# Side-chain changes in a minibinder against Mog1

Target, the Ran-interacting Mog1 protein from Dothideomycetes: MAANQFKTVELFGGAIIADIPATFEDVSQIRQVPDNQEVYLDKEGFSSIVFDILERVEKNNDIEALKYHLSDIVDEDAGQTTLHSTGSAFLSKMPTTTAMTLLATSPPGEKQRGRPNEPDFVGVLLIVVRLQQQKTDIVIAINVPHLPGSYVKEDVDPAAGKYGNLLEAGKLVKEKVLESFEIKDWGLFVQEA

Starting design, a three-helix minibinder of 63 residues: MFESDEEARDALIAAFAMMGNMKLFRRLLEQLEEQGGELSEKEIEFVERFAEKLEEIAEEARR

Folding the sequences together gives this model.
């Protein structure tokens, strides 16, 4: 994944904007996606970004909410998913809005498909934007599959601070999203009774 | 490139499985079941690009 050029996309009818890599293509041009999601796939690789508008989860703190959203996304893979870092994130365009981020790695799609030449692991970089008054969590998942032949598995040891080209590229995408993400129309959010 | 509709469907499923979002993946499976497994022309073009990228990776891995 070459994350050296970015484009601004309008999400959810223009209510939200963000910058993503220029090679990422809107999946809705291929197949209908749920109304609460915007899904992009890298046309020059296998990475993706998903923007999810979800009901705010009631957890003891923002870190537990962040972990809940990761578990919800990876579902049956949660027990095999390694969480490498968590923390607060800063949204440059929305500096007073609570945001959390994490980096995790999950085993390949092997347990879903058992396919040969599957990734060594999938990197998951998550941003959760917490909107207390709107009772909403916006979950942004950046998935970067570590494919042998394209990346060197031995370059990746997050515990030692070694991320390799793929995870470093994913971190750059995350940073660009944090710098650019902005809610333009707050009427987007549906309140539940 | 695909010998059957079933092979093309498997490629689409594999592409979406890599996104790491199980809720979206399950919704895709439900939609495919309702359709009877036939893919649109755009879906076929997408999975053909995806399959070409996988072949490139497999060739590099054999070196």
């Amino acid at each position: 994944m070459a994350a050296n050029q970015f484009k601004t996309v309008e999400l959810f009818g223009g209510a939200i904007i963000a910058d993503i890599p220029a090679t990422f293509e809107d999946v809705s041009q291929i197949r209908q996606v749920p109304d609460n999601q915007e899904v992009y796939l890298d046309k020059e690789g296998f990475s993706s970004i998903v923007f999810d508008i979800l009901e705010r989860v009631e957890k003891n703190n923002d870190i537990e909410a962040l972990k809940y959203h990761l578990s919800d996304i990876v579902d049956e893979d949660a027990g095999q998913t390694t969480l490498h870092s968590t923390g607060s994130a800063f949204l440059s365009k929305m500096p007073t809005t609570t945001a959390m981020t994490l980096l995790a790695t999950s085993p390949p799609g092997e347990k879903q498909r058992g396919r040969p030449n599957e990734p060594d692991f999938v990197g998951v970089l998550l941003i959760v934007v917490r909107l207390q008054q709107q009772k909403t969590d916006i979950v942004i998942a950046i998935n970067v599959p570590h494919l042998p032949g394209s990346y060197v598995k031995e370059d990746v040891d997050p515990a030692a601070g070694k991320y390799g080209n793929l995870l470093e590229a994913g971190k750059l995408v995350k940073e660009k999203v944090l710098e650019s993400f902005e809610i333009k129309d707050w009427g987007l959010f549906v309140q539940e009774a | 490139m695909f010998e059957s509709d079933e092979e093309a469907r498997d490629a689409l499923i594999a592409a979406f499985a890599m996104m790491g979002n199980m809720k979206l993946f399950r919704r895709l499976l439900e939609q495919l079941e309702e359709q009877g497994g036939e893919l649109s022309e755009k879906e076929i073009e997408f999975v053909e690009r995806f399959a070409e990228k996988l072949e490139e990776i497999a060739e590099e891995a054999r070196r």

The target site included strand residues Val39, Leu41 and Ser48, helical residues Ile30 and Val74, and loops carrying Arg31, Phe46, Asp77, Arg115 and Asn117. All structures and binding effects here were computed, not measured, and may be mistaken.

Each variant was made from the reference, the best design up to that point, and compared with it.

## Isoleucine 13 to tryptophan

The thing to know about this change is that it weakened predicted binding. Binder Ile13, on helix 1, had no stable target contact, and the tryptophan variant could not be placed reliably, so the contacts offered no explanation.

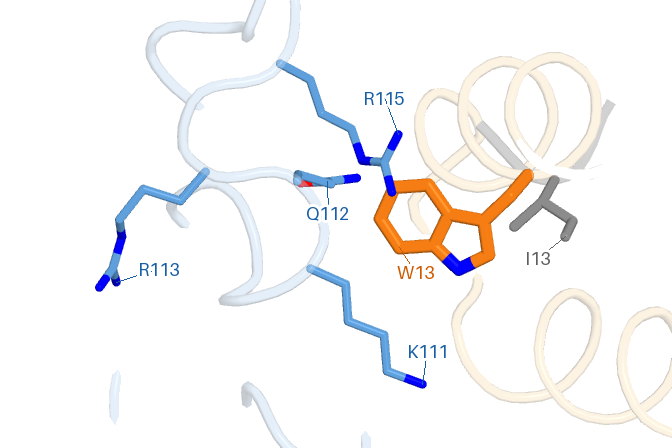
Isoleucine 13 to tryptophan near target Gln112 and Arg115, with the old side chain gray, the new one orange and target residues blue. Each close-up shows one of several predicted models, with close polar atoms joined by dashes; the text follows the consensus of the predictions, so the two can differ.

## Leucine 24 to methionine, leucine 39 to glycine, alanine 61 to valine

In summary, this trio was a predicted setback. Binder Leu24 had rested against target Val39, while binder Leu39 and Ala61 had only grazed target Arg31 and Gly149, respectively. The variant's placement was uncertain, and no single change could be blamed.

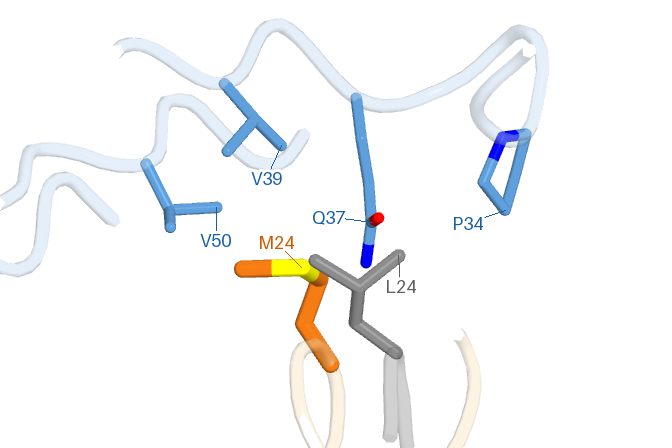
Leucine 24 to methionine near target Pro34, Gln37 and Val39.

## Aspartate 10 to lysine, leucine 54 to glutamate, glutamate 60 to aspartate

Relative to the reference, modelled binding was about the same. Binder Glu54 kept leucine's contact with target Phe46, adding a salt bridge to target Arg115 and a backbone hydrogen bond to target Asn117. The other new residues made no lasting contact. The cost of partly burying a charge may have offset the added bonds.

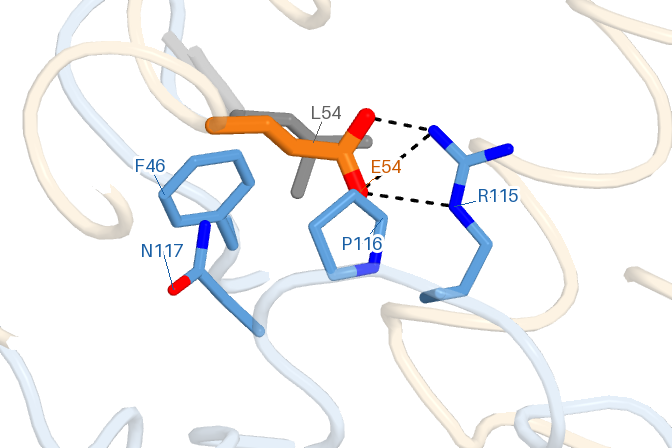
Leucine 54 to glutamate near target Phe46, Arg115 and Asn117.

## Phenylalanine 16 to tryptophan

This change left the predicted interaction essentially alone. Binder Phe16 had lain against target Val27. Where the larger ring went was unclear, because the variant had no dependable pose.

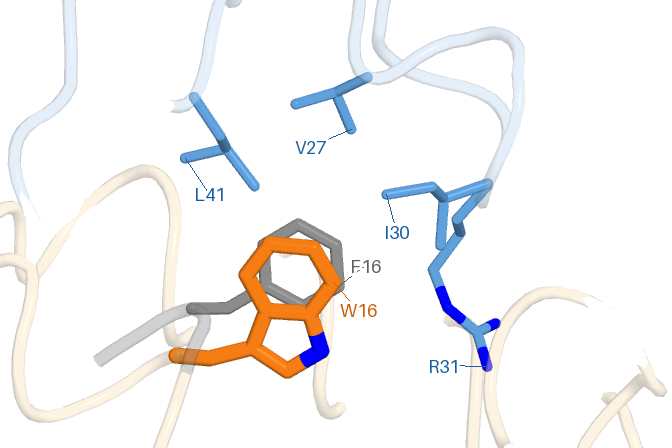
Phenylalanine 16 to tryptophan near target Val27, Arg31 and Leu41.

## Phenylalanine 16 to tyrosine

The prediction for tyrosine was a neutral change. It added a hydroxyl to the ring that had met target Val27, but the complex was too uncertain to show new contacts.

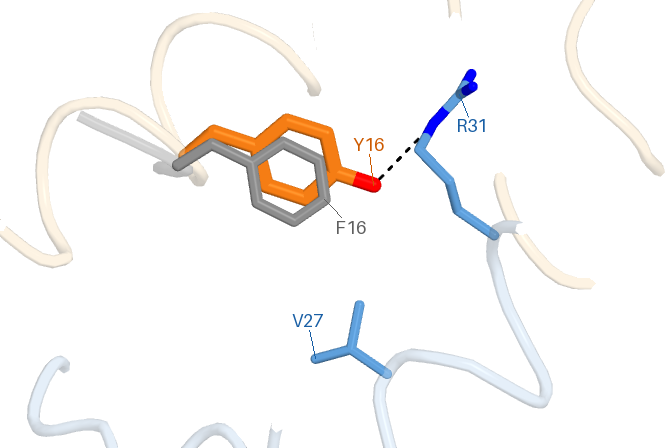
Phenylalanine 16 to tyrosine near target Val27 and Arg31.

## Lysine 42 to proline, lysine 53 to arginine

Against the reference, this pair made computed binding neither stronger nor weaker. Binder position 42 brushed target Gln29 and Ile30 with either residue. Binder Arg53 stayed against target Phe46 but lost lysine's packing and hydrogen bond with target Glu44.

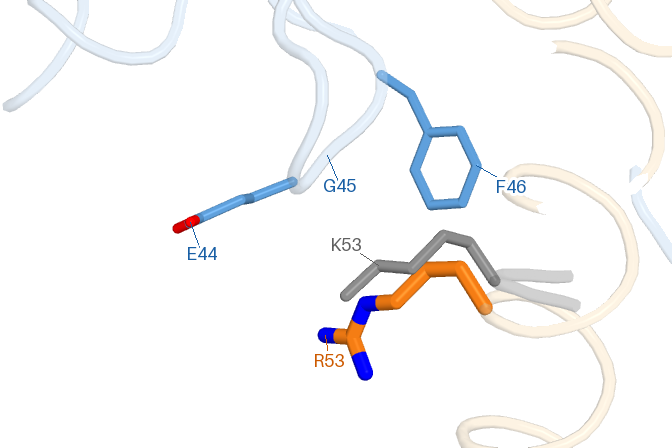
Lysine 53 to arginine near target Glu44, Gly45 and Phe46.

## Arginine 49 to glutamine

The main point about this change is that expected binding hardly moved. Binder Arg49 had formed a salt bridge with target Glu25, which neutral glutamine cannot make. The bridge may have been dispensable, although the variant's pose was unresolved.

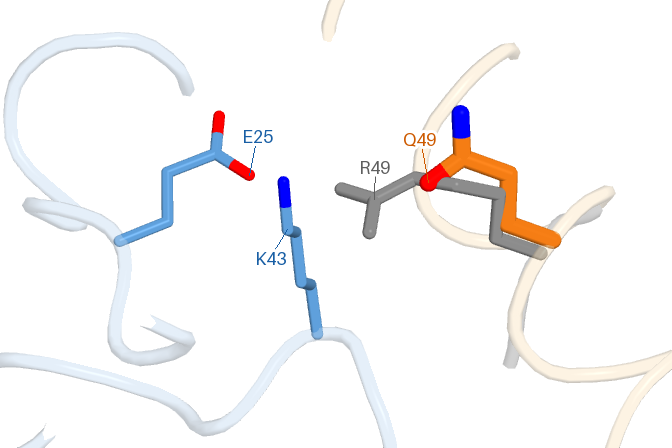
Arginine 49 to glutamine near target Glu25 and Lys43.

## Methionine 22 to arginine, lysine 23 to glutamine, lysine 53 to arginine

Overall, this variant was a predicted improvement, and it replaced the starting design as the reference. Binder Met22 had touched target Val74 and Asp75, with a backbone hydrogen bond to target Ile73. Arginine kept the Val74 contact, formed a salt bridge with target Asp77, and hydrogen-bonded to target Ser106 and the Pro107 backbone.

Binder Gln23 gave up lysine's salt bridge to target Asp72, while binder Arg53 kept the bond to the target Glu44 backbone. Arginine's nonpolar stem and charged tip plausibly suited position 22, but that change was not tested alone.

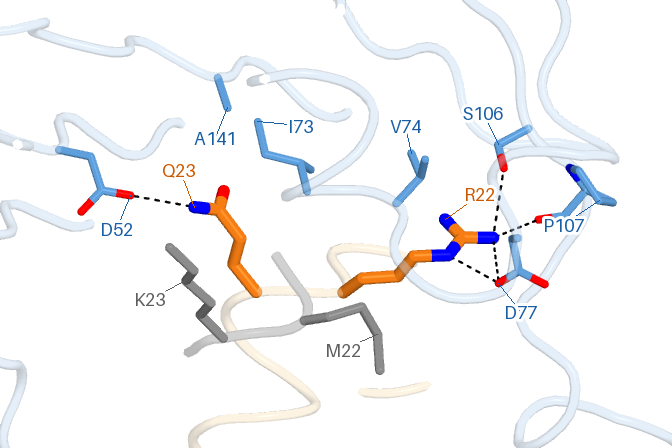
Methionine 22 to arginine and lysine 23 to glutamine near target Asp52, Val74, Asp77 and Ser106.

## Methionine 18 to serine, asparagine 21 to leucine, arginine 22 to tyrosine

Compared with the reference, predicted binding was far weaker. Binder Met18 had contacted target Phe46, Asn117 and Leu147, and binder Asn21, in a loop, had hydrogen-bonded to target Ser48. No reliable pose emerged, but leucine's side chain cannot make that bond, and tyrosine cannot replace the salt bridge to target Asp77. Any of these losses could have contributed.

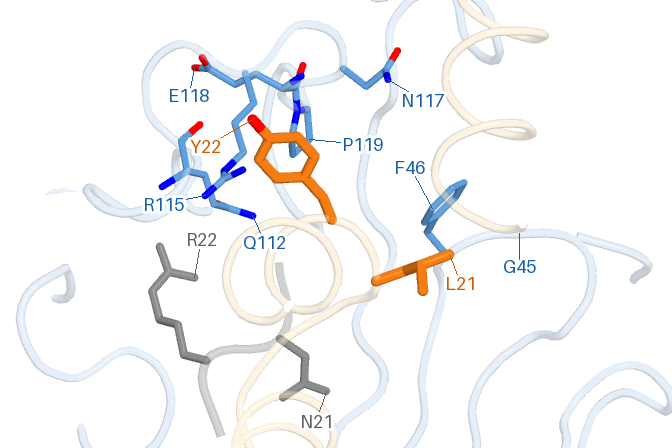
Arginine 22 to tyrosine and asparagine 21 to leucine, overlaid on the earlier design's pose, with target Phe46, Gln112 and Asn117.

## Methionine 18 to alanine, arginine 27 to glutamine, isoleucine 57 to valine

These changes together strengthened the modelled interaction and were carried forward. Binder Ala18 retained only target Asn117 among methionine's partners. Binder Gln27 stayed against target Pro34 and added a hydrogen bond to target Gln37, while binder Val57 touched target Ser150 as well as Phe46. Binder Arg26 traded its salt bridge with target Asp75 for a bond to the target Ile73 backbone. The smaller side chains may have allowed a closer fit.

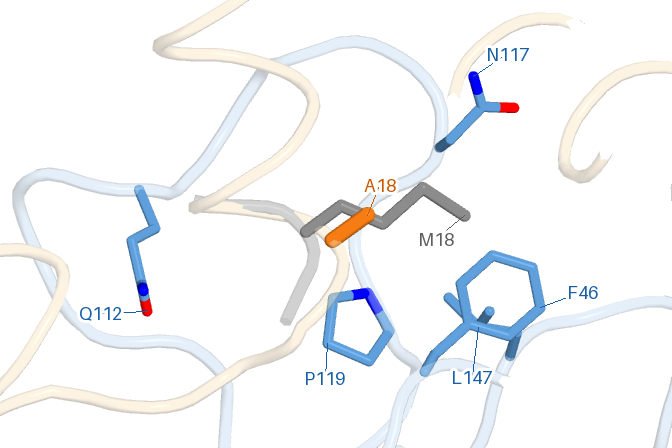
Methionine 18 to alanine near target Phe46, Asn117 and Leu147.

## Methionine 19 to isoleucine

In short, this was a computed improvement, and it became the reference. Binder Met19 had contacted target Leu41 and Phe46, whereas isoleucine met only Leu41. Binder Gln31 also lost its packing against target Arg31. The contacts did not explain the gain, though a less flexible side chain may cost less to hold in place.

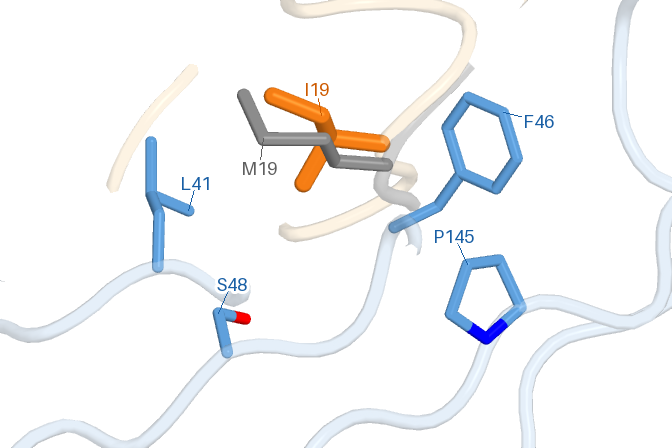
Methionine 19 to isoleucine near target Leu41 and Phe46.

## Glutamate 43 to lysine

Relative to the reference, this change made predicted binding much weaker. Binder Glu43 had formed a salt bridge with target Arg31, and lysine kept only the contact with target Ile30. Arg31 also switched partners, losing contacts with binder Leu28 and Gln31 and gaining binder Phe16 and Gln27. Replacing its negative partner with a positive charge probably unsettled the arginine.

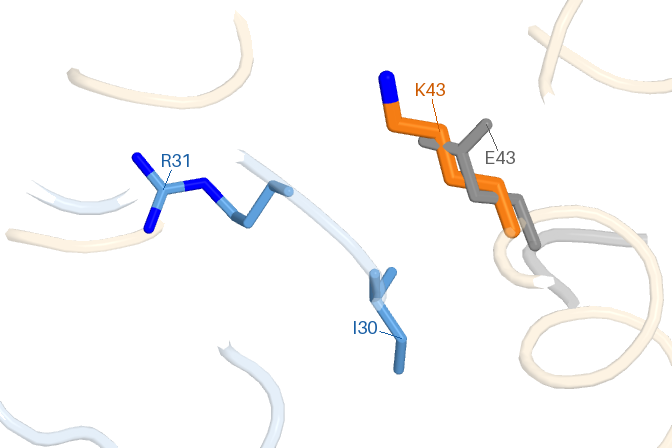
Glutamate 43 to lysine near target Ile30 and Arg31.

## Phenylalanine 25 to leucine, glutamate 43 to serine

The thing to know about this pair is that it greatly weakened the computed interaction. Binder Leu25 lost the ring's contacts with target Lys111 and Gln112. Binder Ser43 hydrogen-bonded to the target Ile30 backbone but gave up the salt bridge to target Arg31. That loss echoed the lysine variant, although either change could have mattered.

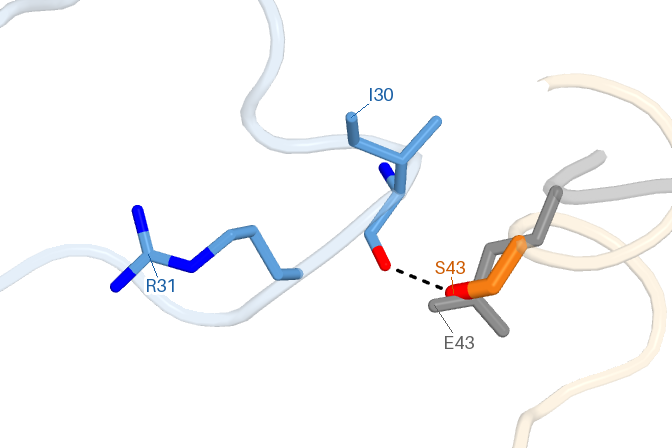
Glutamate 43 to serine near target Ile30 and Arg31.

## Phenylalanine 16 to tryptophan, leucine 28 to alanine

Taken together, these were a predicted improvement, and both were kept. Binder Phe16 had by now only skimmed target Arg31 and Gln112, whereas tryptophan settled against target Arg31 and Leu41. Binder Ala28 still touched Arg31, and binder Leu24 gained a backbone hydrogen bond to it. Tryptophan alone had been neutral in the starting design, so it may have needed room from the alanine or help from the intervening changes.

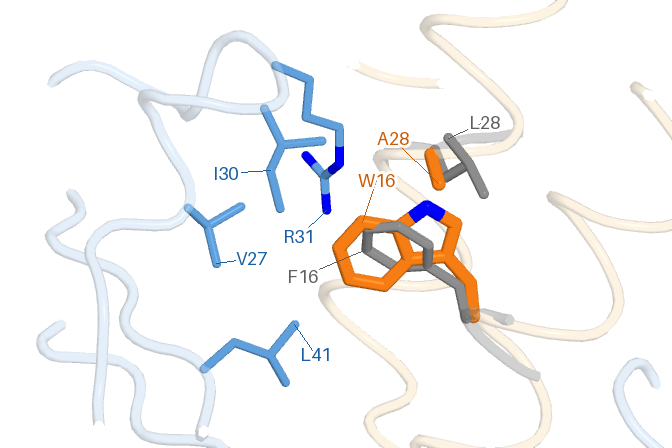
Phenylalanine 16 to tryptophan and leucine 28 to alanine near target Arg31 and Leu41.

## Aspartate 10 to asparagine, lysine 42 to arginine

Next to the reference, this variant was expected to bind more weakly. Binder position 10 had no persistent target contact before or after, and binder position 42 remained against target Ile30. The contacts left the decline unexplained.

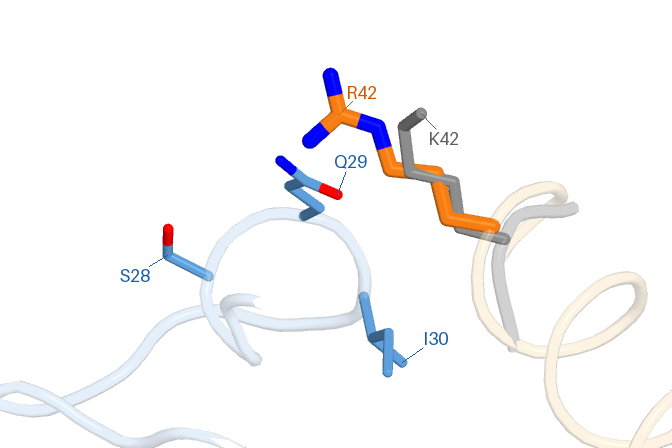
Lysine 42 to arginine near target Gln29 and Ile30.

## Alanine 17 to threonine, phenylalanine 25 to tyrosine, leucine 54 to isoleucine

These changes weakened the predicted interaction. Binder Thr17 and Tyr25 both kept contact with target Gln112. Threonine also reached target Arg115 and Glu118, and tyrosine hydrogen-bonded to Arg115. However, binder Ile54 lost target Phe46, and binder Trp16 lost target Arg31. The lost packing may have outweighed the new contacts.

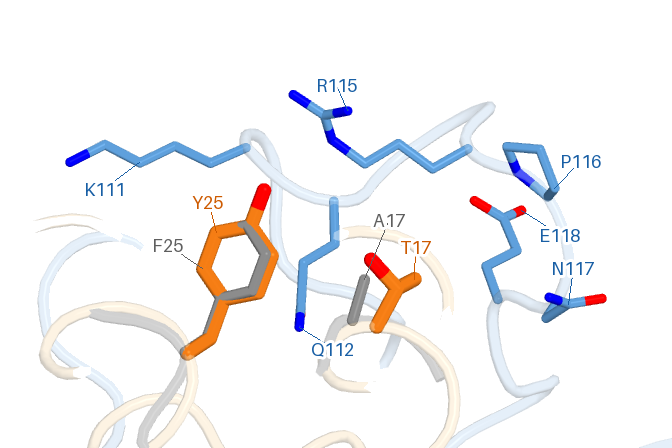
Alanine 17 to threonine and phenylalanine 25 to tyrosine near target Gln112, Arg115 and Glu118.

## Arginine 26 to tyrosine, glutamate 43 to aspartate, phenylalanine 46 to leucine

In summary, this trio was a large predicted setback. Binder Tyr26 engaged target Glu76 and Lys111, where arginine had lacked a steady partner. Binder Asp43 lost glutamate's by then marginal contact with target Ile30 and Arg31. Binder Leu46 scarcely reached target Ile30 and Leu41, which the ring had covered. Shortening these helix 3 side chains was a plausible cause, but neither change was isolated.

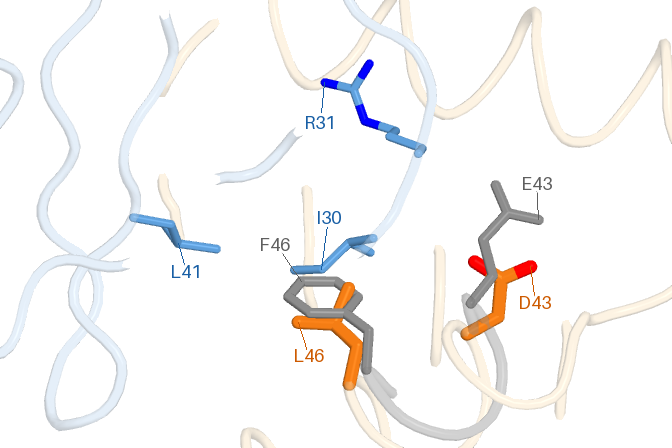
Phenylalanine 46 to leucine and glutamate 43 to aspartate near target Ile30, Arg31 and Leu41.

## The final design

The best design was the variant that introduced Trp16 and Ala28 together. It also carried Ala18, Ile19, Arg22, Gln23, Gln27, Arg53 and Val57. It was predicted to bind far better than the start, with a confidently modelled interface.

Final sequence: MFESDEEARDALIAAWAAIGNRQLFRQALEQLEEQGGELSEKEIEFVERFAERLEEVAEEARR

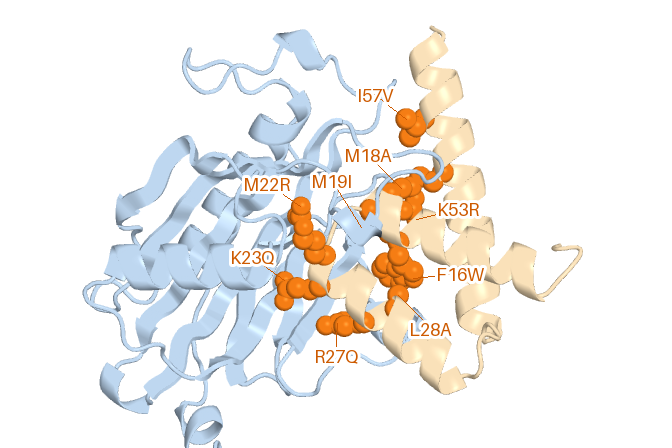
The final complex, with the target pale blue, the binder pale orange and side chains that differ from the start as orange spheres.

## What this target wants from a binder

The predictions favored nonpolar cover for target Ile30, Leu41 and Arg31, supplied by aromatic rings at binder positions 16 and 46, isoleucine at 19 and a small residue at 28. Binder Phe50, Arg53, Leu54 and Val57 gathered around the target's own Phe46.

The favored polar contacts joined binder Arg22 to target Asp77 and Ser106, and the binder amides Asn21, Gln23 and Gln27 to target Ser48, Asp52 and Gln37, respectively. Glutamate was preferred at binder position 43 despite its faint final contact, since every variant replacing it fared far worse.

The clearest things to avoid in the binder were lysine at 43 and tryptophan at 13, each tested alone. Combined changes also argued, less directly, against replacing Asn21, Arg22, Leu24, Phe25 or Phe46. Extra hydrogen bonds did not reliably improve predicted binding, particularly when existing packing was lost.